The target is a WXG100 family type VII secretion target from an unclassified Streptomyces.

Target sequence: MTLSGADLTKLLELSKKFGKDHDTLHSLVTALDSATSGSHDYWTGKFANDFRHEWASLKPSLTKFVTLLHDAQQATKTHHGNIGAATGDH

Starting binder: DSREEEMLKLILKLMVFLQDLKPYLDDPDDQRAVDAFIRKVKDILRSGGKSEEEIIAIVAEAFRES

The predicted pose of the binder on its target:
């Protein structure tokens, strides 16, 4: 299979997408973890307690997803660089 | 409470983001965790008396502000 400049552009765009998704998820997890931890003073009742419980259950999976998005960004970035070097693109 | 509303906006942003992320997850356990979270958020909102249309409007407003 012969790669073209359009294929390299798509690979770069995919790497940028993974990077953006990583930043978005990391920011959401950080904000929700901080807000959830500080919510006991003003957010009470059944709904608040149910969410805090479910957040504790979900957080380990979200941390794994942040890592997966970082790794996917790095893998696609490395693949783009390897193809660029092989084709003489810089 | 405005702090509660900000919490709900963050929760809903995460819910929509996770639905978009789900096809990229290889591990079935991760897919099930996402589905369970989304289901429980929807149940919590319905228990608070919000209709499906109200939930959609809150989500749309949260993404417009971002």
């Amino acid at each position: 299979m012969t790669l073209s400049g359009a294929d390299l552009t798509k690979l770069l765009e995919l790497s940028k997408k993974f990077g953006k998704d990583h930043d978005t998820l990391h920011s959401l997890v950080t904000a929700l973890d901080s807000a959830t931890s500080g919510s006991h003073d003003y957010w009470t009742g059944k709904f608040a307690n149910d969410f805090r419980h479910e957040w504790a259950s979900l957080k380990p999976s979200l941390t794994k997803f942040v890592t997966l998005l970082h790794d996917a960004q790095q893998a696609t970035k490395t693949h783009h660089g390897n193809i660029g070097a092989a084709t003489g693109d810089h | 409470d405005s702090r509660e509303e900000e919490m709900l906006k963050l929760i809903l942003k995460l819910m929509v983001f996770l639905q978009d992320l789900k096809p990229y997850l290889d591990d079935p356990d991760d897919q099930r965790a996402v589905d369970a979270f989304i289901r429980k958020v929807k149940d919590i909102l319905r228990s608070g008396g919000k209709s499906e249309e109200e939930i959609i409007a809150i989500v749309a407003e949260a993404f417009r502000e971002s």

All structures and outcomes here are computed predictions, and none has been checked by experiment.

The first mutant changes the binder's Asp30 to Thr and Lys40 to Tyr. Both sit in helix 2, where Asp30 forms a salt bridge with target Lys64 and touches Phe65, and Lys40 pairs with target Glu54. Predicted affinity falls relative to the parent, the best design so far, which here is the starting binder. Thr30 makes no lasting contact, while Tyr40 lies against target Asp50, Phe51 and Glu54. The lost charge pairs are a likely cause, though the two substitutions cannot be separated.

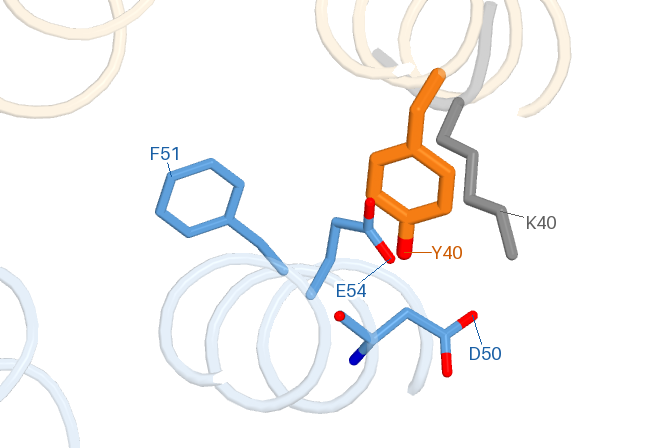
Lys40 to Tyr beside target Asp50, Phe51 and Glu54, with the old side chain gray, the new one orange and target residues blue. Only one of the repeated predictions is pictured each time, with dashes for its possible hydrogen bonds; the text goes by what most predictions agree on, which may be fewer bonds.

Gly48 to Trp puts a large ring at a helix 2 position that only grazes target Phe47. Predicted affinity is about the same, so Gly48 stays. Trp48 reaches target Trp43, but binder Glu4 loses its packing there and other contacts lapse, so gains and losses may cancel.

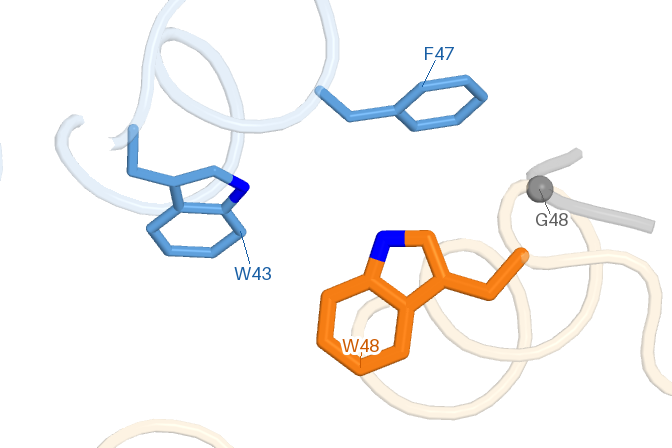
Gly48 to Trp near target Trp43 and Phe47.

Phe37 to Met replaces a helix 2 ring that rests on target Phe51 and Leu58. This mutant is predicted to bind better and becomes the parent. Met37 leaves Phe51, keeps Leu58 and adds target Ser61, Leu62 and Phe65. A flexible chain probably follows this mostly nonpolar stretch of helix more closely than a rigid ring can.

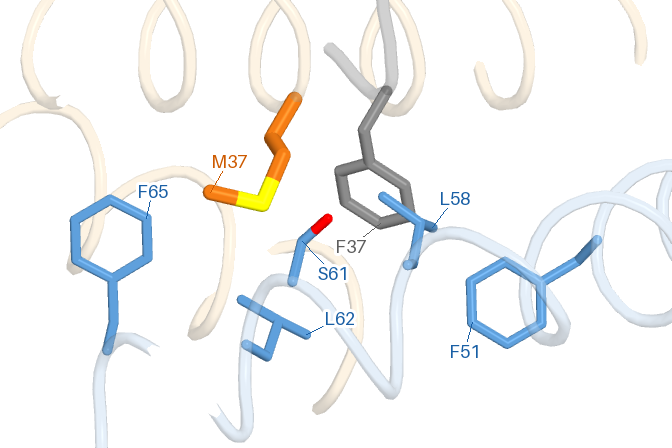
Phe37 to Met with target Phe51, Leu58, Ser61, Leu62 and Phe65.

Ile44 to Leu moves a branch on a helix 2 side chain that meets target Phe47, Phe51 and Glu54. The prediction hardly changes, and the parent is kept. Leu44 holds the same neighbors and adds target Asp50, suggesting that either isomer covers the two aromatic rings adequately.

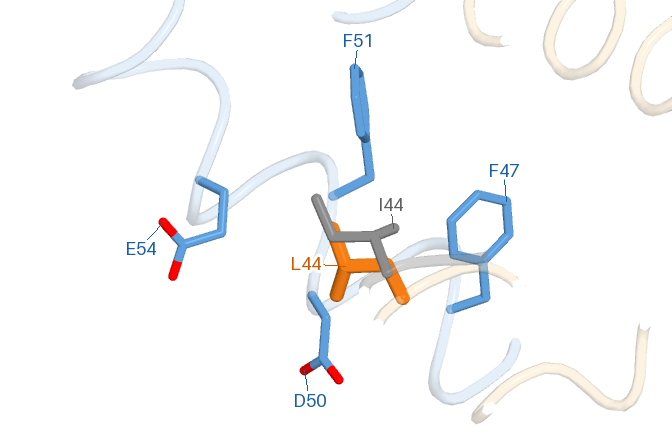
Ile44 to Leu against target Phe47, Asp50, Phe51 and Glu54.

Phe17 to Leu and Leu21 to Ile come together in helix 1. Phe17 lies along target Asp21, Thr24 and Leu25, while binder Leu21 only brushes target Asp21, Phe65 and Leu69. Predicted affinity rises, and both are carried forward. Leu17 keeps the ring's partners, Ile21 engages its own more firmly, and binder Leu18 gains contact with target Leu62 and Phe65. The helix may sit closer, but neither substitution can be credited alone.

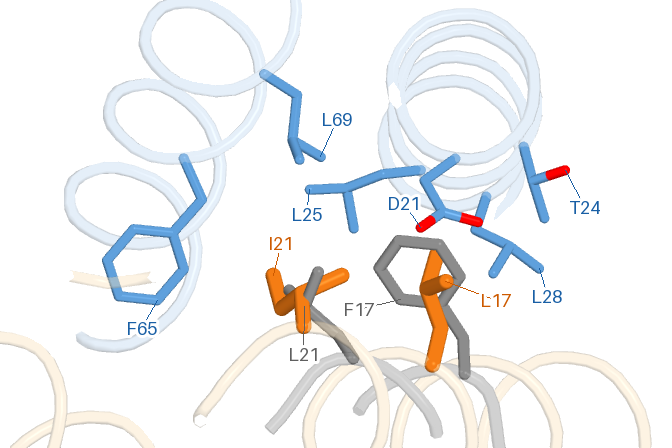
Phe17 to Leu and Leu21 to Ile among target Asp21, Thr24, Leu25, Leu28, Phe65 and Leu69.

The next mutant combines Met7 to Ile with Ile44 to Leu. Met7, in helix 1, touches target Ala35 and Trp43, and Ile44 meets target Phe47, Asp50, Phe51 and Glu54. The pair is predicted to bind better and passes into the parent. Ile7 adds target Phe51, binder Ile11 and Leu14 both gain target Trp55, and Leu44 keeps the existing partners. Since Leu44 alone was neutral in an earlier parent, better nonpolar packing around Ile7 is the likelier source.

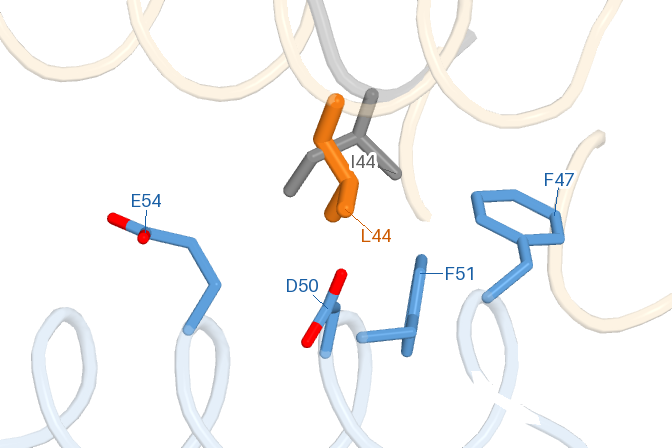
Ile44 to Leu beside target Phe47, Asp50, Phe51 and Glu54.

Leu25 to Ser alters a binder loop residue that leans on target Phe65. Predicted affinity drops, so the leucine remains. Ser25 only skims target Leu68, and binder Leu18 also loses Phe65. A small polar side chain presumably leaves that hydrophobic ring poorly covered.

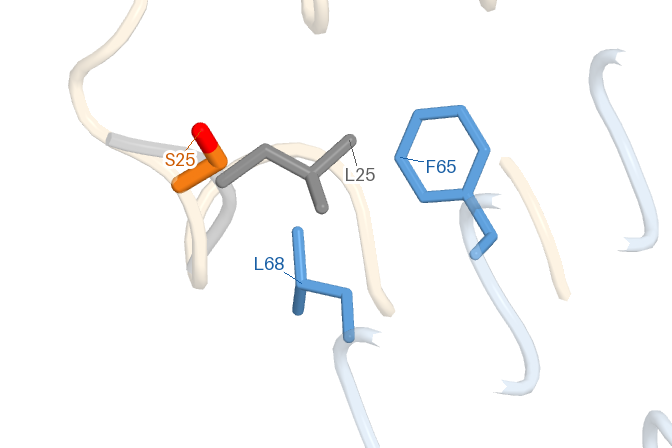
Leu25 to Ser near target Phe65 and Leu68.

Ala33 to Val enlarges a helix 2 residue in slight contact with target Phe65. The mutant is predicted to bind worse and is set aside. Val33 does meet Phe65 more fully, but binder Ile11 loses target Leu32 and Trp55, and binder Leu14 also loses Trp55. Branching so near the backbone may strain the helix or shift the binder.

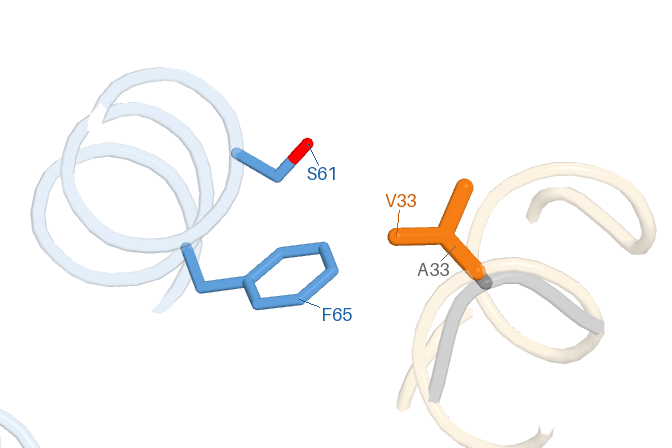
Ala33 to Val beside target Ser61 and Phe65.

Ile7 to Val is paired with Leu44 to Lys. Ile7 touches target Ala35, Trp43 and Phe51, and Leu44 covers target Phe47, Asp50, Phe51 and Glu54. Predicted affinity falls, and neither is kept. Both new residues lose Phe51, one being shorter and the other charged. Uncovering that ring may outweigh the salt bridge that binder Lys40 regains with Glu54, though the share of each substitution is unknown.

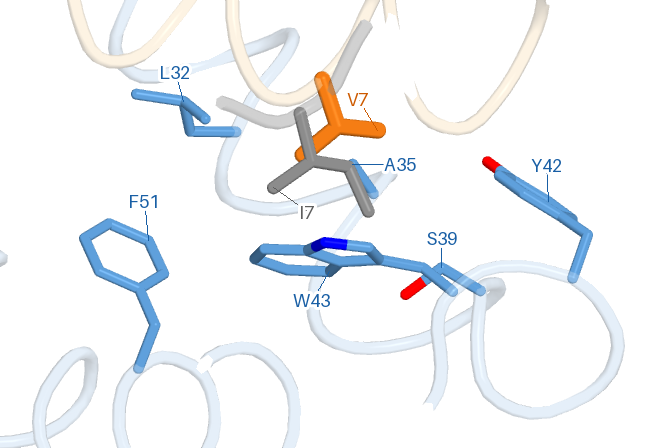
Ile7 to Val with target Leu32, Ala35, Ser39, Tyr42, Trp43 and Phe51.

Ala33 to Arg returns to the binder position at the edge of target Phe65. Predicted binding is essentially unchanged, and Ala33 stays. Arg33 reaches target Ser61 and Phe65, but brings its positive charge near target Lys64, and binder Met37 loses Phe65. These effects may offset each other. Tolerance of arginine suggests that valine's problem is shape more than size.

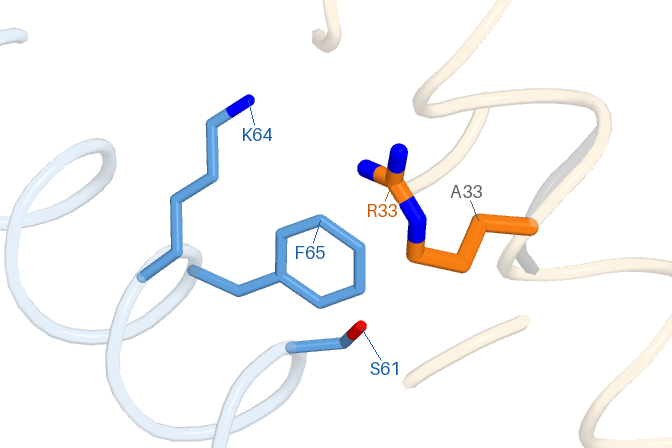
Arg33 in place of Ala, near target Ser61, Lys64 and Phe65.

Arg3 to Glu reverses a charge at the start of helix 1, where the arginine lies against target Tyr42. This mutant is predicted to bind worse, leaving the parent as it is. Glu3 still touches Tyr42, but binder Ile11 and Leu14 lose target Trp55. Arginine's flat, positive guanidinium group may suit the aromatic ring better than a carboxylate does.

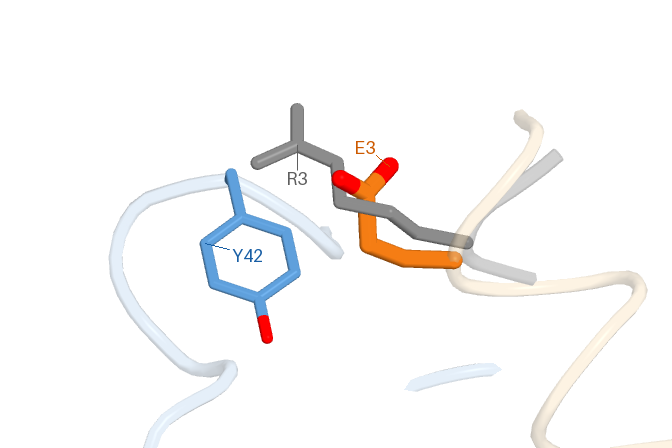
Arg3 to Glu beside target Tyr42.

Ile11 to Val trims a helix 1 side chain set among target Leu32, Phe51 and Trp55. Predicted affinity holds roughly level, and Ile11 is retained. Val11 keeps Leu32 and Phe51 but falls short of Trp55, while binder Glu4 regains a hydrogen bond to target Trp43. The contact between position 11 and Trp55 therefore seems dispensable.

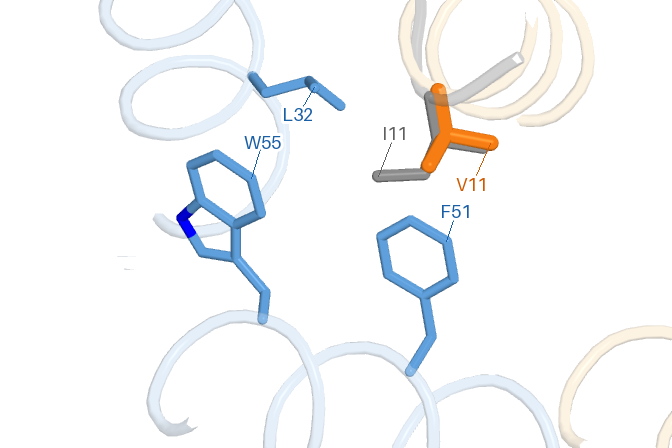
Ile11 to Val among target Leu32, Phe51 and Trp55.

Arg3 to Asn and Leu17 to Met both alter helix 1, where Arg3 touches target Tyr42 and Leu17 touches target Asp21, Thr24 and Leu25. Predicted affinity declines, and both are dropped. The new residues keep the same partners, so their contacts explain little, although binder Ile11 and Leu14 again lose target Trp55. Either substitution could be responsible.

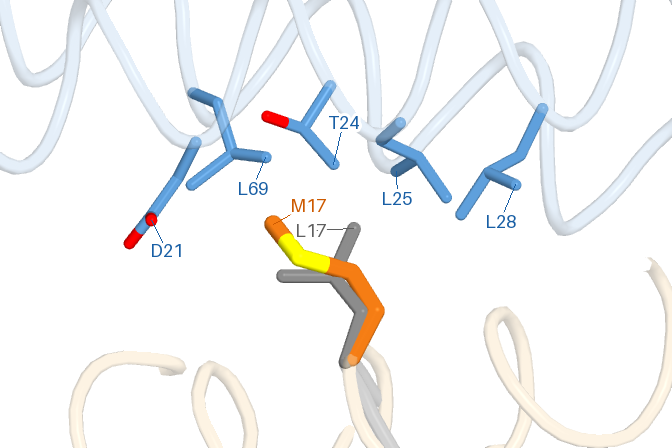
Leu17 to Met with target Asp21, Thr24, Leu25, Leu28 and Leu69.

Arg3 to Lys keeps the positive charge of the binder residue next to target Tyr42. The mutant is predicted to bind worse, so Arg3 stays. Lys3 leaves Tyr42 for target Trp43. Charge alone appears insufficient, which fits a preference for the guanidinium group against the tyrosine.

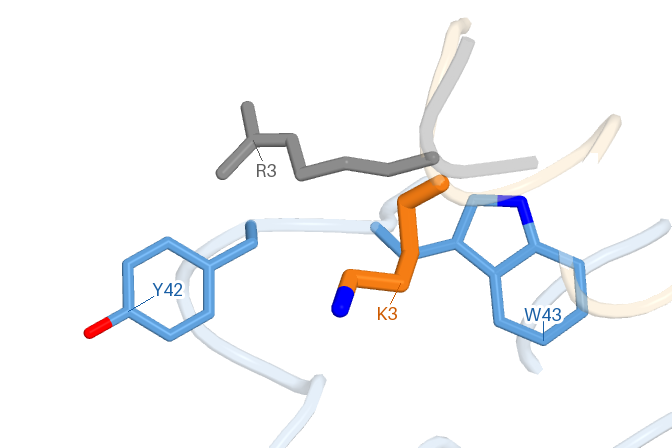
Arg3 to Lys near target Tyr42 and Trp43.

Lys40 to Tyr, now on its own, replaces the binder lysine lying against target Glu54. Predicted affinity falls, and the parent is unchanged. Tyr40 keeps Glu54 and hydrogen-bonds to the backbone of target Asp50, but binder Ile7 loses target Phe51 and Ile11 loses target Leu32 and Trp55. A bulky neutral ring probably suits this acidic patch less well than lysine and may disturb the neighboring core.

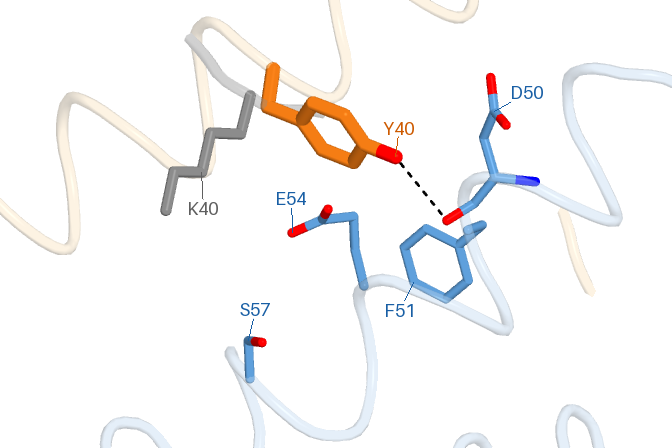
Lys40 to Tyr with target Asp50, Phe51, Glu54 and Ser57.

Leu14 to Ile reshapes a helix 1 residue surrounded by target Leu28, Leu32, Trp55 and Leu62. It is predicted to bind better and is adopted. Ile14 keeps those partners and adds target Leu25 and Val29, while binder Ile7 gains target Leu32 and Glu4 hydrogen-bonds to target Trp43. With size and polarity unchanged, a closer fit to the pocket is the likely reason.

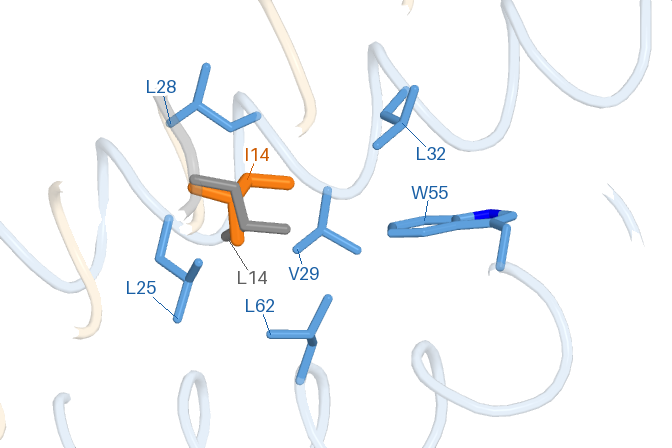
Leu14 to Ile among target Leu25, Leu28, Val29, Leu32, Trp55 and Leu62.

This last mutant is the best design overall. It carries Ile7, Ile14, Leu17, Ile21, Met37 and Leu44, has a confidently modelled interface, and is predicted to bind far better than the starting binder.

Final binder: DSREEEILKLILKIMVLLQDIKPYLDDPDDQRAVDAMIRKVKDLLRSGGKSEEEIIAIVAEAFRES

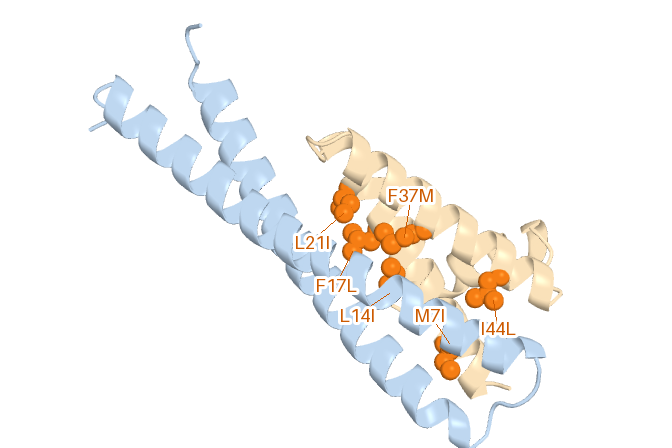
The final complex, with the target pale blue, the binder pale orange and side chains that differ from the start as orange spheres.

Against this target, the predictions favor well-fitted aliphatic side chains along the hydrophobic face of its helices. In binder helix 1, that means Ile7 by target Trp43 and Phe51, Ile or Val at position 11, and Ile14 in the pocket around target Leu32 and Trp55, followed by Leu17 and Ile21, which are favored as a pair. The binder's loop residue Leu25 and flexible Met37 cover target Phe65, and Leu or Ile at position 44 covers target Phe47 and Phe51. Around this core, the predictions favor Arg3 against target Tyr42 and Lys40 beside target Glu54, and possibly Asp30 opposite target Lys64.

They disfavor serine at binder position 25, valine at 33, tyrosine at 40, the combination of Val7 and Lys44, and every replacement tried for Arg3. Added bulk at the margins, as with Arg33 or Trp48, makes new contacts without improving predicted affinity.